# Side-chain swaps in a minibinder against a Neisseriaceae periplasmic protein

An exposed strand beside a helix poses a twofold chemical problem: a binder must satisfy backbone hydrogen-bonding groups while covering a mixture of polar and greasy side chains. Here that surface belonged to a periplasmic protein from Neisseriaceae, and the binder had 94 residues. Every structure and effect described was predicted, and none rests on measurement.

Target sequence: MNKKTALLAALALTAAVHTASAKDIKIQENSAGLDETLTQNLANTAVSMGVKEPLTIKKSGDGVSISGSNATRCNIKLNDGKIAGVSCK

Starting binder: DGIEMRMQKPDDGNPLLKVRFKKDDNREIKIYIFKDDDGNYRFKGEDNNDPDIYPHGKKFKFDELKKEIRKFLKKHGISDKVIDHFLNLLKYFL

This is the structural model for those sequences.
């Protein structure tokens, strides 16, 4: 189980190795379908709240779930594309 | 062990924003932020383990609001790192 495509995890490791560590928040998966500016704001918010890169950003119900390499994760409620709530733990 | 934080905008807009920090099963720090028709802010701060009624009714501009909330949260034991994260989020709600 822990070995299923460990090579594909190496892809994420490669991103974590920061092939130049340019500076942008590293997002390994973004399936929420939001525009780029909103995605960057949410990613920045999540990092500010302690979610460690690389991030996984997914739709979750009426909002977005952001998780990363640590246990901290955020759930963001959206209303008309605007942030209506944040819960991080 | 991490601190939990929850921020939400009530449906009726009053208060404008509710914030809760939960340090453990019995310790909660709460902040309620209000905005009046002139664009000024007020807040009320509560700590269920050390009652401290922060001045309800004093008005602040946004930068002043953040400064006073930081003072309140520090006094009530919230770390600077958590405070910085929280204050950075306020701009996305207000």
């Amino acid at each position: 189980m822990n070995k299923k495509t460990a090579l594909l995890a190496a892809l994420a490791l490669t991103a974590a190795v920061h092939t130049a560590s340019a500076k942008d928040i590293k997002i390994q998966e973004n399936s929420a379908g939001l525009d780029e500016t909103l995605t960057q704001n949410l990613a920045n918010t999540a990092v500010s709240m302690g979610v460690k890169e690389p991030l996984t950003i997914k739709k979750s119900g009426d909002g977005v779930s952001i998780s990363g390499s640590n246990a901290t994760r955020c759930n963001i409620k959206l209303n008309d594309g605007k942030i209506a709530g944040v819960s991080c733990k | 062990d991490g601190i939990e934080m929850r921020m939400q905008k009530p449906d009726d807009g009053n208060p404008l924003l509710k914030v809760r920090f939960k340090k453990d099963d019995n310790r909660e720090i709460k902040i309620y932020i209000f905005k009046d028709d002139d664009g000024n802010y007020r807040f009320k701060g509560e700590d269920n383990n050390d009652p401290d009624i922060y001045p309800h009714g004093k008005k602040f501009k946004f930068d002043e609001l953040k400064k006073e909330i930081r003072k309140f949260l520090k006094k009530h034991g919230i770390s600077d790192k958590v405070i910085d994260h929280f204050l950075n989020l306020l701009k996305y709600f207000l």

Initially, the binder's first strand and adjoining loop paired with the target's backbone at A84, V86 and C88, while its second helix lay against the target's T45 and I83 to V86. Each variant was built on, and compared with, the best design so far.

## E to P at position 4, M to L at 5, K to I at 9, L to V at 89

The binder's E4 touched target K89, and its L89 touched T45. Its M5 covered M49, and M5 and K9 paired with the target's backbone. The variant came out behind in the prediction, with no reliable placement. Proline may have distorted the strand, but the four swaps could not be separated.

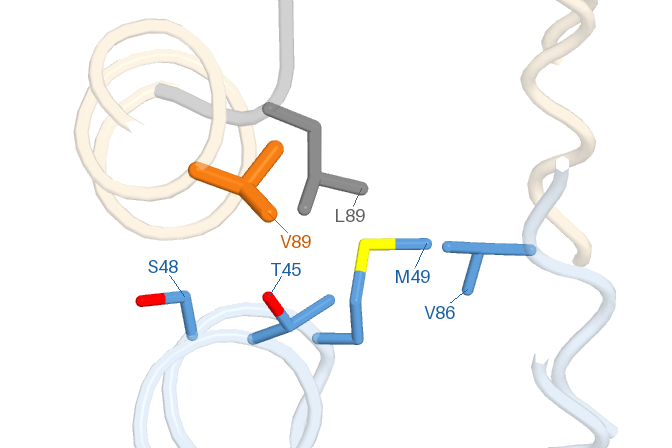
L to V at position 89 near target T45, S48, M49 and V86, with the old side chain gray, the new one orange and target residues blue. In every panel, a dashed line is a polar contact in that particular model; the discussion ignores those that don't recur across predictions.

## Q to A at position 8

Binder Q8 only grazed target A84 and G85. The swap was predicted to destabilize the complex and left the docking uncertain. So faint a contact did not explain this, although alanine generally suits strands poorly.

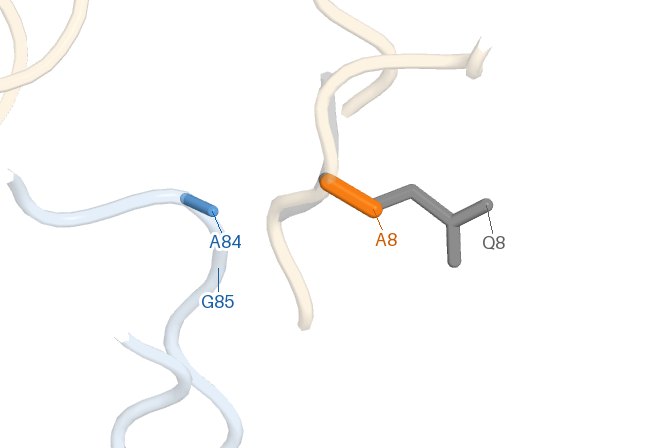
Q to A at position 8 beside target A84 and G85.

## K to E at position 9

Binder K9 shared a backbone hydrogen bond with target A84. Predicted affinity fell with glutamate, and no dependable pose emerged. Since that bond needed no particular side chain, the reversed charge was a plausible cause.

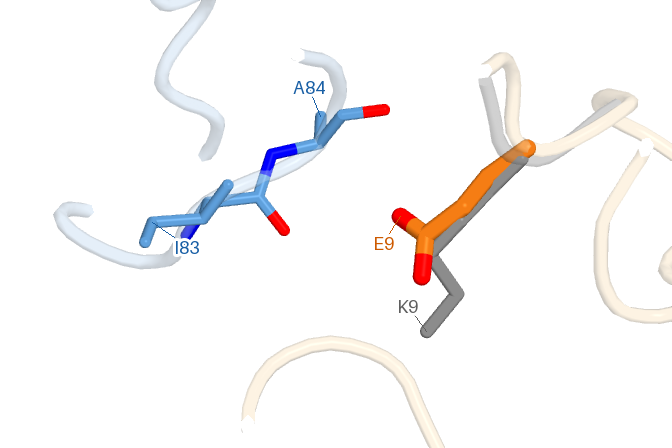
K to E at position 9, overlaid on the earlier pose, near target I83 and A84.

## R to Y at position 6, K to E at 9, L to W at 89, F to I at 93

On the binder, R6 brushed target V86, K9 paired with A84, L89 met T45 and F93 covered I83 through V86. This combination was expected to reduce affinity and could not be placed confidently. Glutamate at 9 had already done as much alone, leaving the other swaps unresolved.

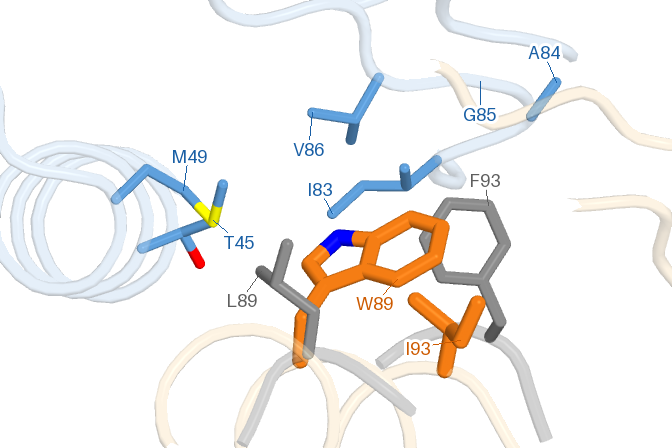
L to W at position 89 and F to I at 93, overlaid on the earlier pose, near target T45, M49 and I83 to V86.

## H to Y at position 85

Binder H85, in the second helix, made marginal contact with target S48. Tyrosine was predicted to diminish binding, again without a trustworthy pose. Its larger ring may have crowded the target's helix.

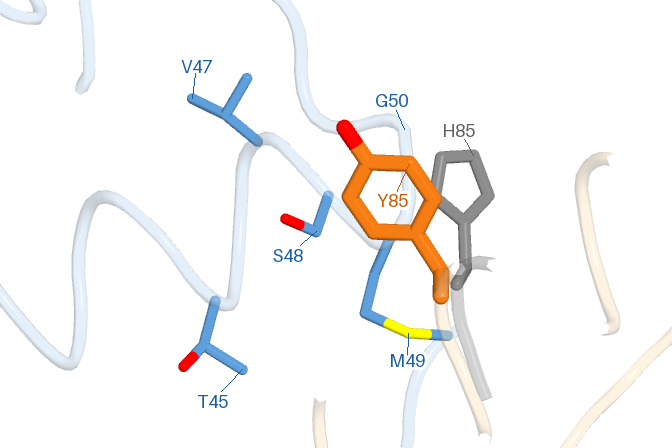
H to Y at position 85, overlaid on the earlier pose, near target T45, S48 and M49.

## K to E at position 81

Binder K81, a turn earlier in that helix, had no consistent target contact. This variant came out ahead in the prediction and became the best design so far. E81 rested against target S48, and a negative charge near the helix's start may also have steadied it.

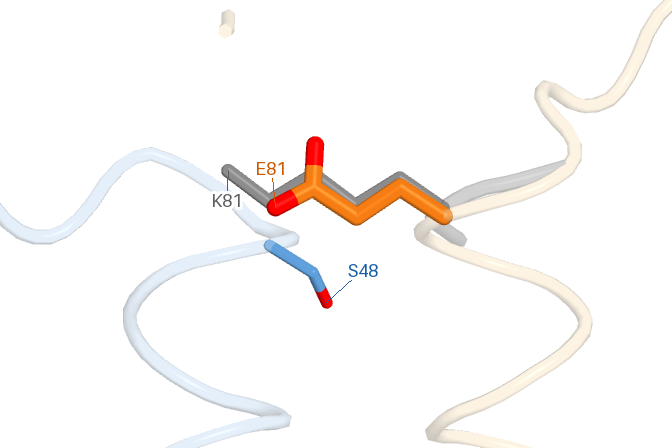
K to E at position 81 beside target S48, with the old binder overlaid on the new pose.

## H to N at position 85

Binder H85 now lay against target N44, T45 and S48, with a backbone hydrogen bond to T45. Predicted affinity rose, and asparagine was kept. N85 hydrogen-bonded to S48 and the backbone of N44, while binder Y92 gained a bond to the backbone of target L38. A compact amide apparently fitted this polar patch better than either ring.

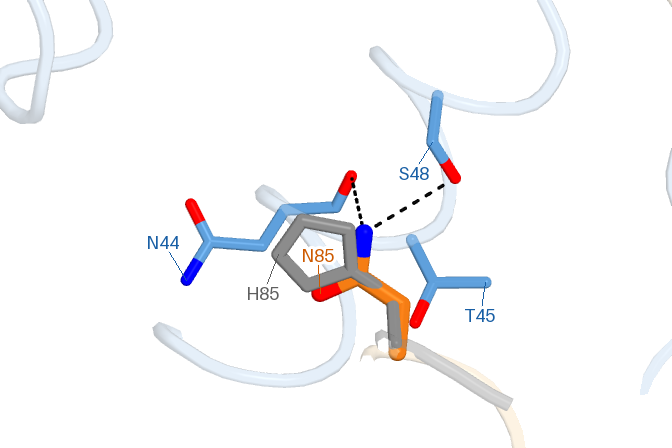
H to N at position 85 against target N44, T45 and S48.

## I to L at position 3

Binder I3, in the loop before the first strand, leaned on target M49. Leucine was predicted to stabilize the complex and was carried forward. It touched the same methionine, perhaps with a better fit, but the contacts did not explain the gain: binder Y92 actually lost its L38 bond and I83 contact.

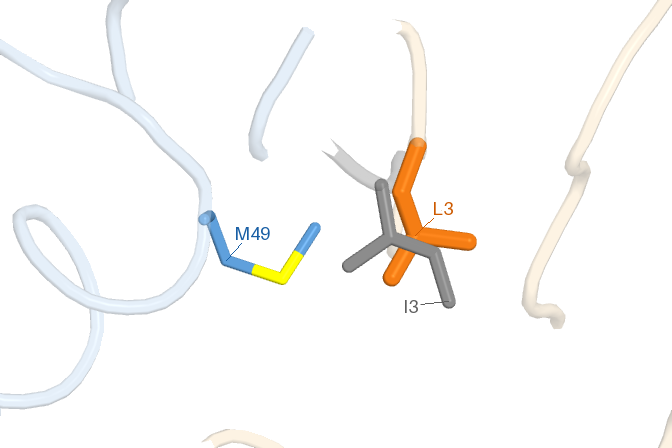
I to L at position 3 beside target M49.

## K to D at position 9, E to L at 81, N to S at 85, K to T at 91

The binder's K9 held target A84, E81 touched S48, N85 bonded to N44 and S48, and K91 skimmed N41. Predicted affinity fell sharply. D9 and T91 made no lasting contact, S85 lost N44, and L81 still met S48. The binder shifted, with its L3 replacing M5 opposite target C88. Disturbed strand pairing probably contributed, though no swap was isolated.

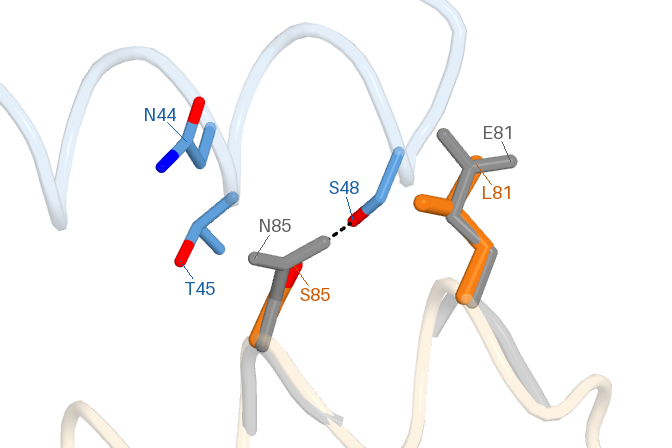
N to S at position 85 and E to L at 81 near target N44, T45 and S48.

## R to V at position 6, D to E at 25, H to Q at 76, S to P at 79

Binder R6 lightly touched target V86 and S87; the other three residues had no regular target contact. Together the swaps were expected to enhance affinity, and all were retained. V6 settled against S87, binder Y92 regained target I83, and binder R20 approached the like-charged target K89. Valine's preference for strands may have helped, but the credit belonged to the group.

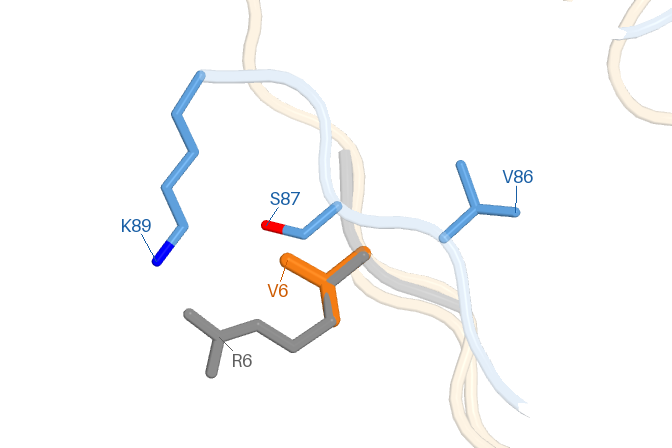
R to V at position 6 near target V86, S87 and K89.

## D to N at position 1

The binder's terminal D1 had no stable hold on the target. Predicted binding was essentially unchanged, so the swap was not adopted. N1 merely brushed target S48 and M49, probably too lightly to matter.

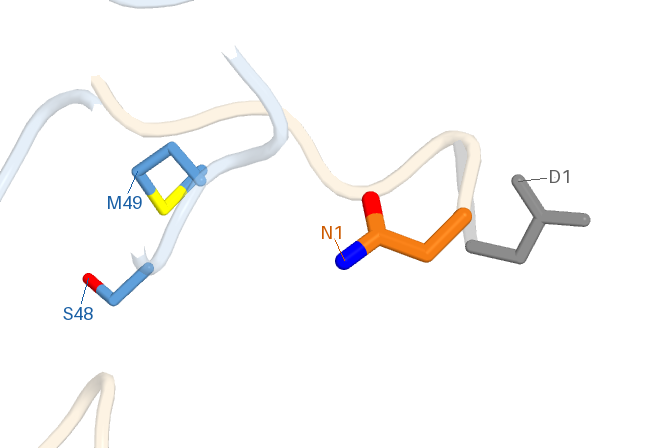
D to N at position 1 near target S48 and M49.

## L to T at position 3, E to Q at 4, R to E at 20, L to M at 89

Binder L3 covered target M49, E4 and R20 were near target K89, and binder L89 sat against N41, L42 and T45. The variant came out far behind in the prediction. T3 scarcely reached M49 and M89 lost T45, while Q4 kept its contact. Weaker nonpolar packing may have outweighed removing the like-charge pairing at 20.

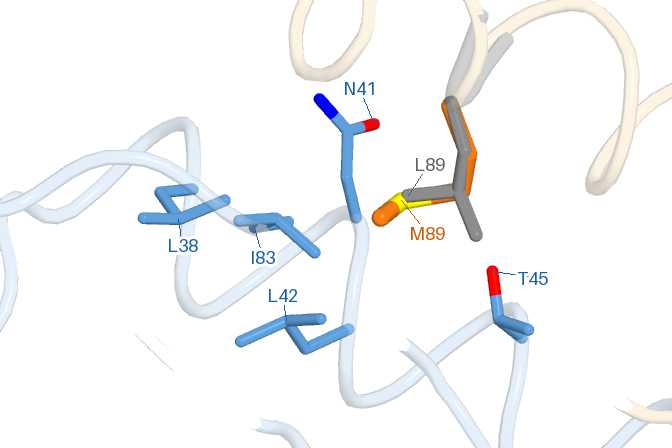
L to M at position 89 among target L38, N41, L42, T45 and I83.

## F to W at position 93

Binder F93, near the second helix's end, spanned target I83, A84, G85 and V86. Tryptophan was predicted to destabilize the complex. It kept the other contacts but lost V86, suggesting that the larger ring could not seat as closely.

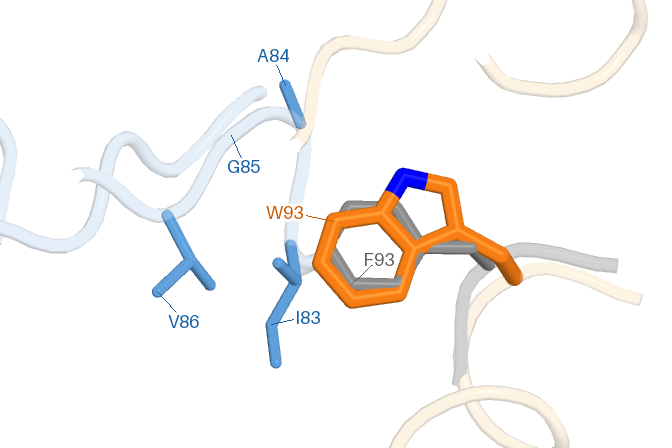
F to W at position 93 against target I83 to V86.

## K to R at position 9

Binder K9 both touched target A84 and paired with its backbone. The variant came out level in the prediction, and lysine stayed. Arginine preserved both interactions, consistent with this position accepting long, positive side chains more readily than acids.

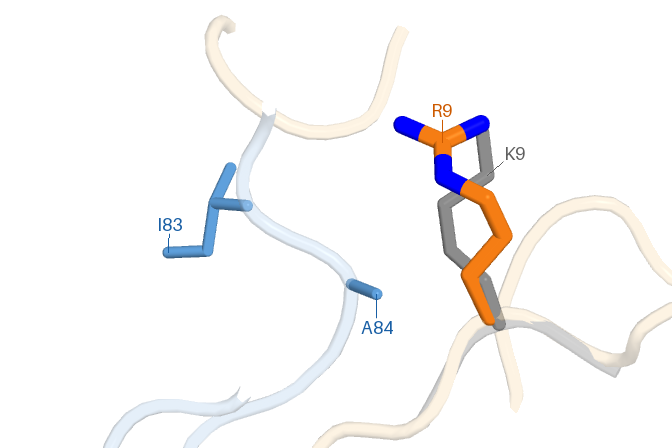
K to R at position 9 near target I83 and A84.

## D to S at position 24

Binder D24, in the second strand, lay away from the target. Serine left predicted affinity about the same and was not kept. It made no contact either, which probably explained the indifference.

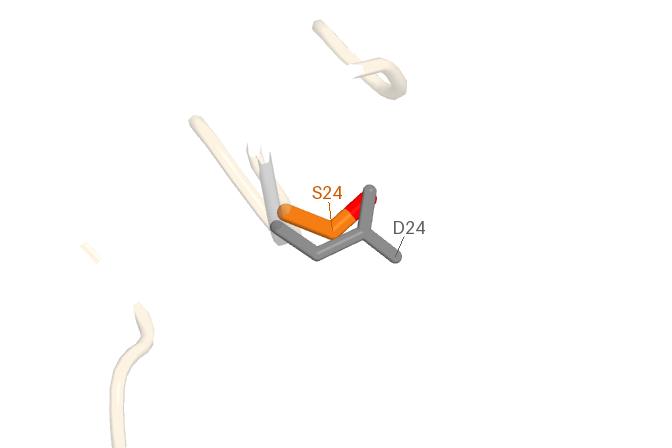
D to S at position 24, with no target residue close enough to draw.

## F to Y at position 93

This swap added a hydroxyl to the binder ring covering target I83 through V86. It was predicted to diminish binding greatly. Y93 hydrogen-bonded to the backbone of G85 and V86 but lost its packing against V86. As with tryptophan, extra size and polarity seemed to spoil the fit, and the new bonds did not compensate.

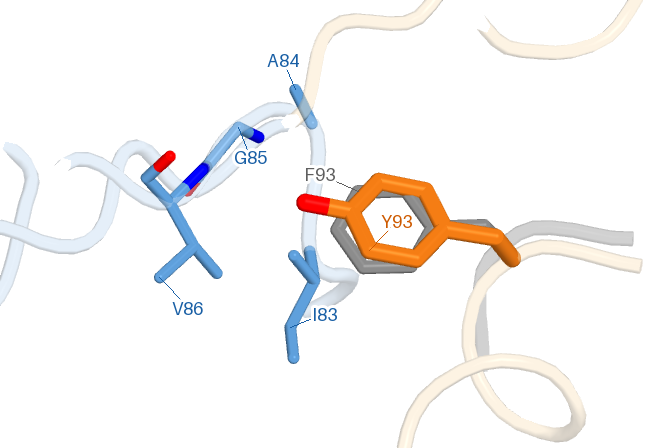
F to Y at position 93 against target I83 to V86.

## M to N at position 5, N to E at 88, Y to N at 92, F to Q at 93

Binder M5 engaged target M49 and C88, N88 grazed N41, and F93 covered the target's strand. Binder Y92 touched L38 and I83 and hydrogen-bonded to L38 and N41. The swaps were expected to reduce affinity severely, and no credible pose remained. Replacing three large hydrophobic side chains with amides likely stripped away much of the packing.

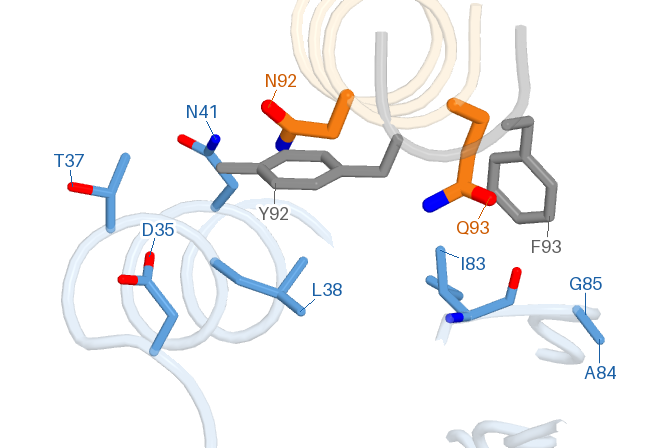
F to Q at position 93 and Y to N at 92, overlaid on the earlier pose, near target L38, N41 and I83 to G85.

## R to D at position 27

Binder R27, in the third strand, made no persistent target contact. The prediction barely moved, and arginine remained. D27 also stayed clear of the target, presumably making its charge unimportant.

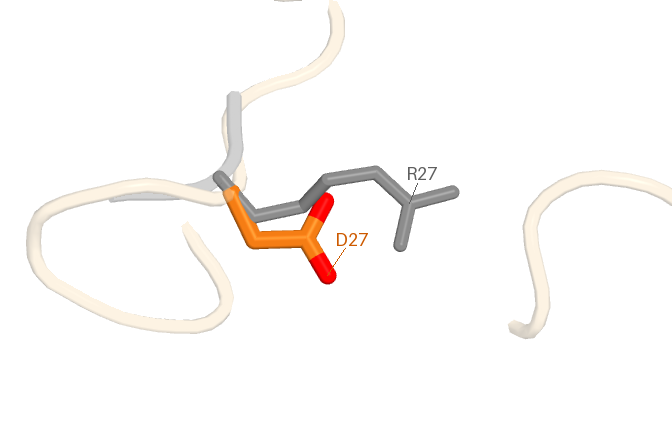
R to D at position 27, with no target residue close enough to draw.

## The resulting design and the target's preferences

The best design overall came out far ahead of the start in the prediction, with a confidently modelled interface. It carried L3, V6, E25, Q76, P79, E81 and N85.

Final binder: DGLEMVMQKPDDGNPLLKVRFKKDENREIKIYIFKDDDGNYRFKGEDNNDPDIYPHGKKFKFDELKKEIRKFLKKQGIPDEVIDNFLNLLKYFL

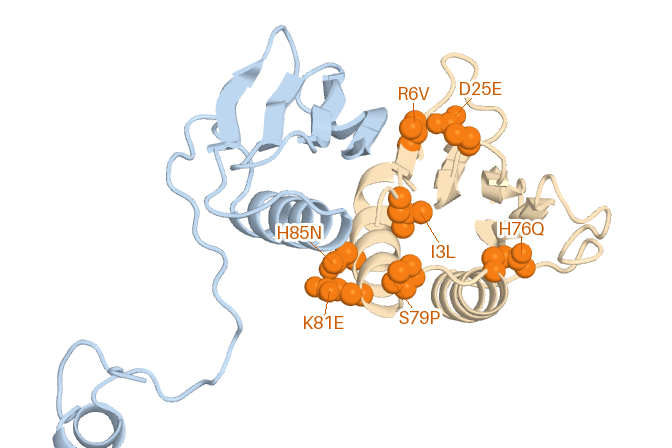
The final complex, with the target pale blue, the binder pale orange and side chains differing from the start as orange spheres.

The predictions favored a binder whose positions 5, 7 and 9 paired with the backbone of target C88, V86 and A84, with glutamine retained at 8 and lysine or arginine at 9. Nonpolar side chains flanked this pairing: binder L3 and M5 on target M49, binder L89 on L42 and T45, and phenylalanine at 93 over I83 to V86. Binder Y92 combined packing with hydrogen bonds, although it was never changed alone. Opposite target N44 and S48, the preference was polar, with asparagine at binder position 85 and glutamate at 81.

The changes to avoid, by the same predictions, were acids at 9, alanine at 8, tyrosine at 85, larger or more polar rings at 93, and wholesale polar replacement of the hydrophobic contacts.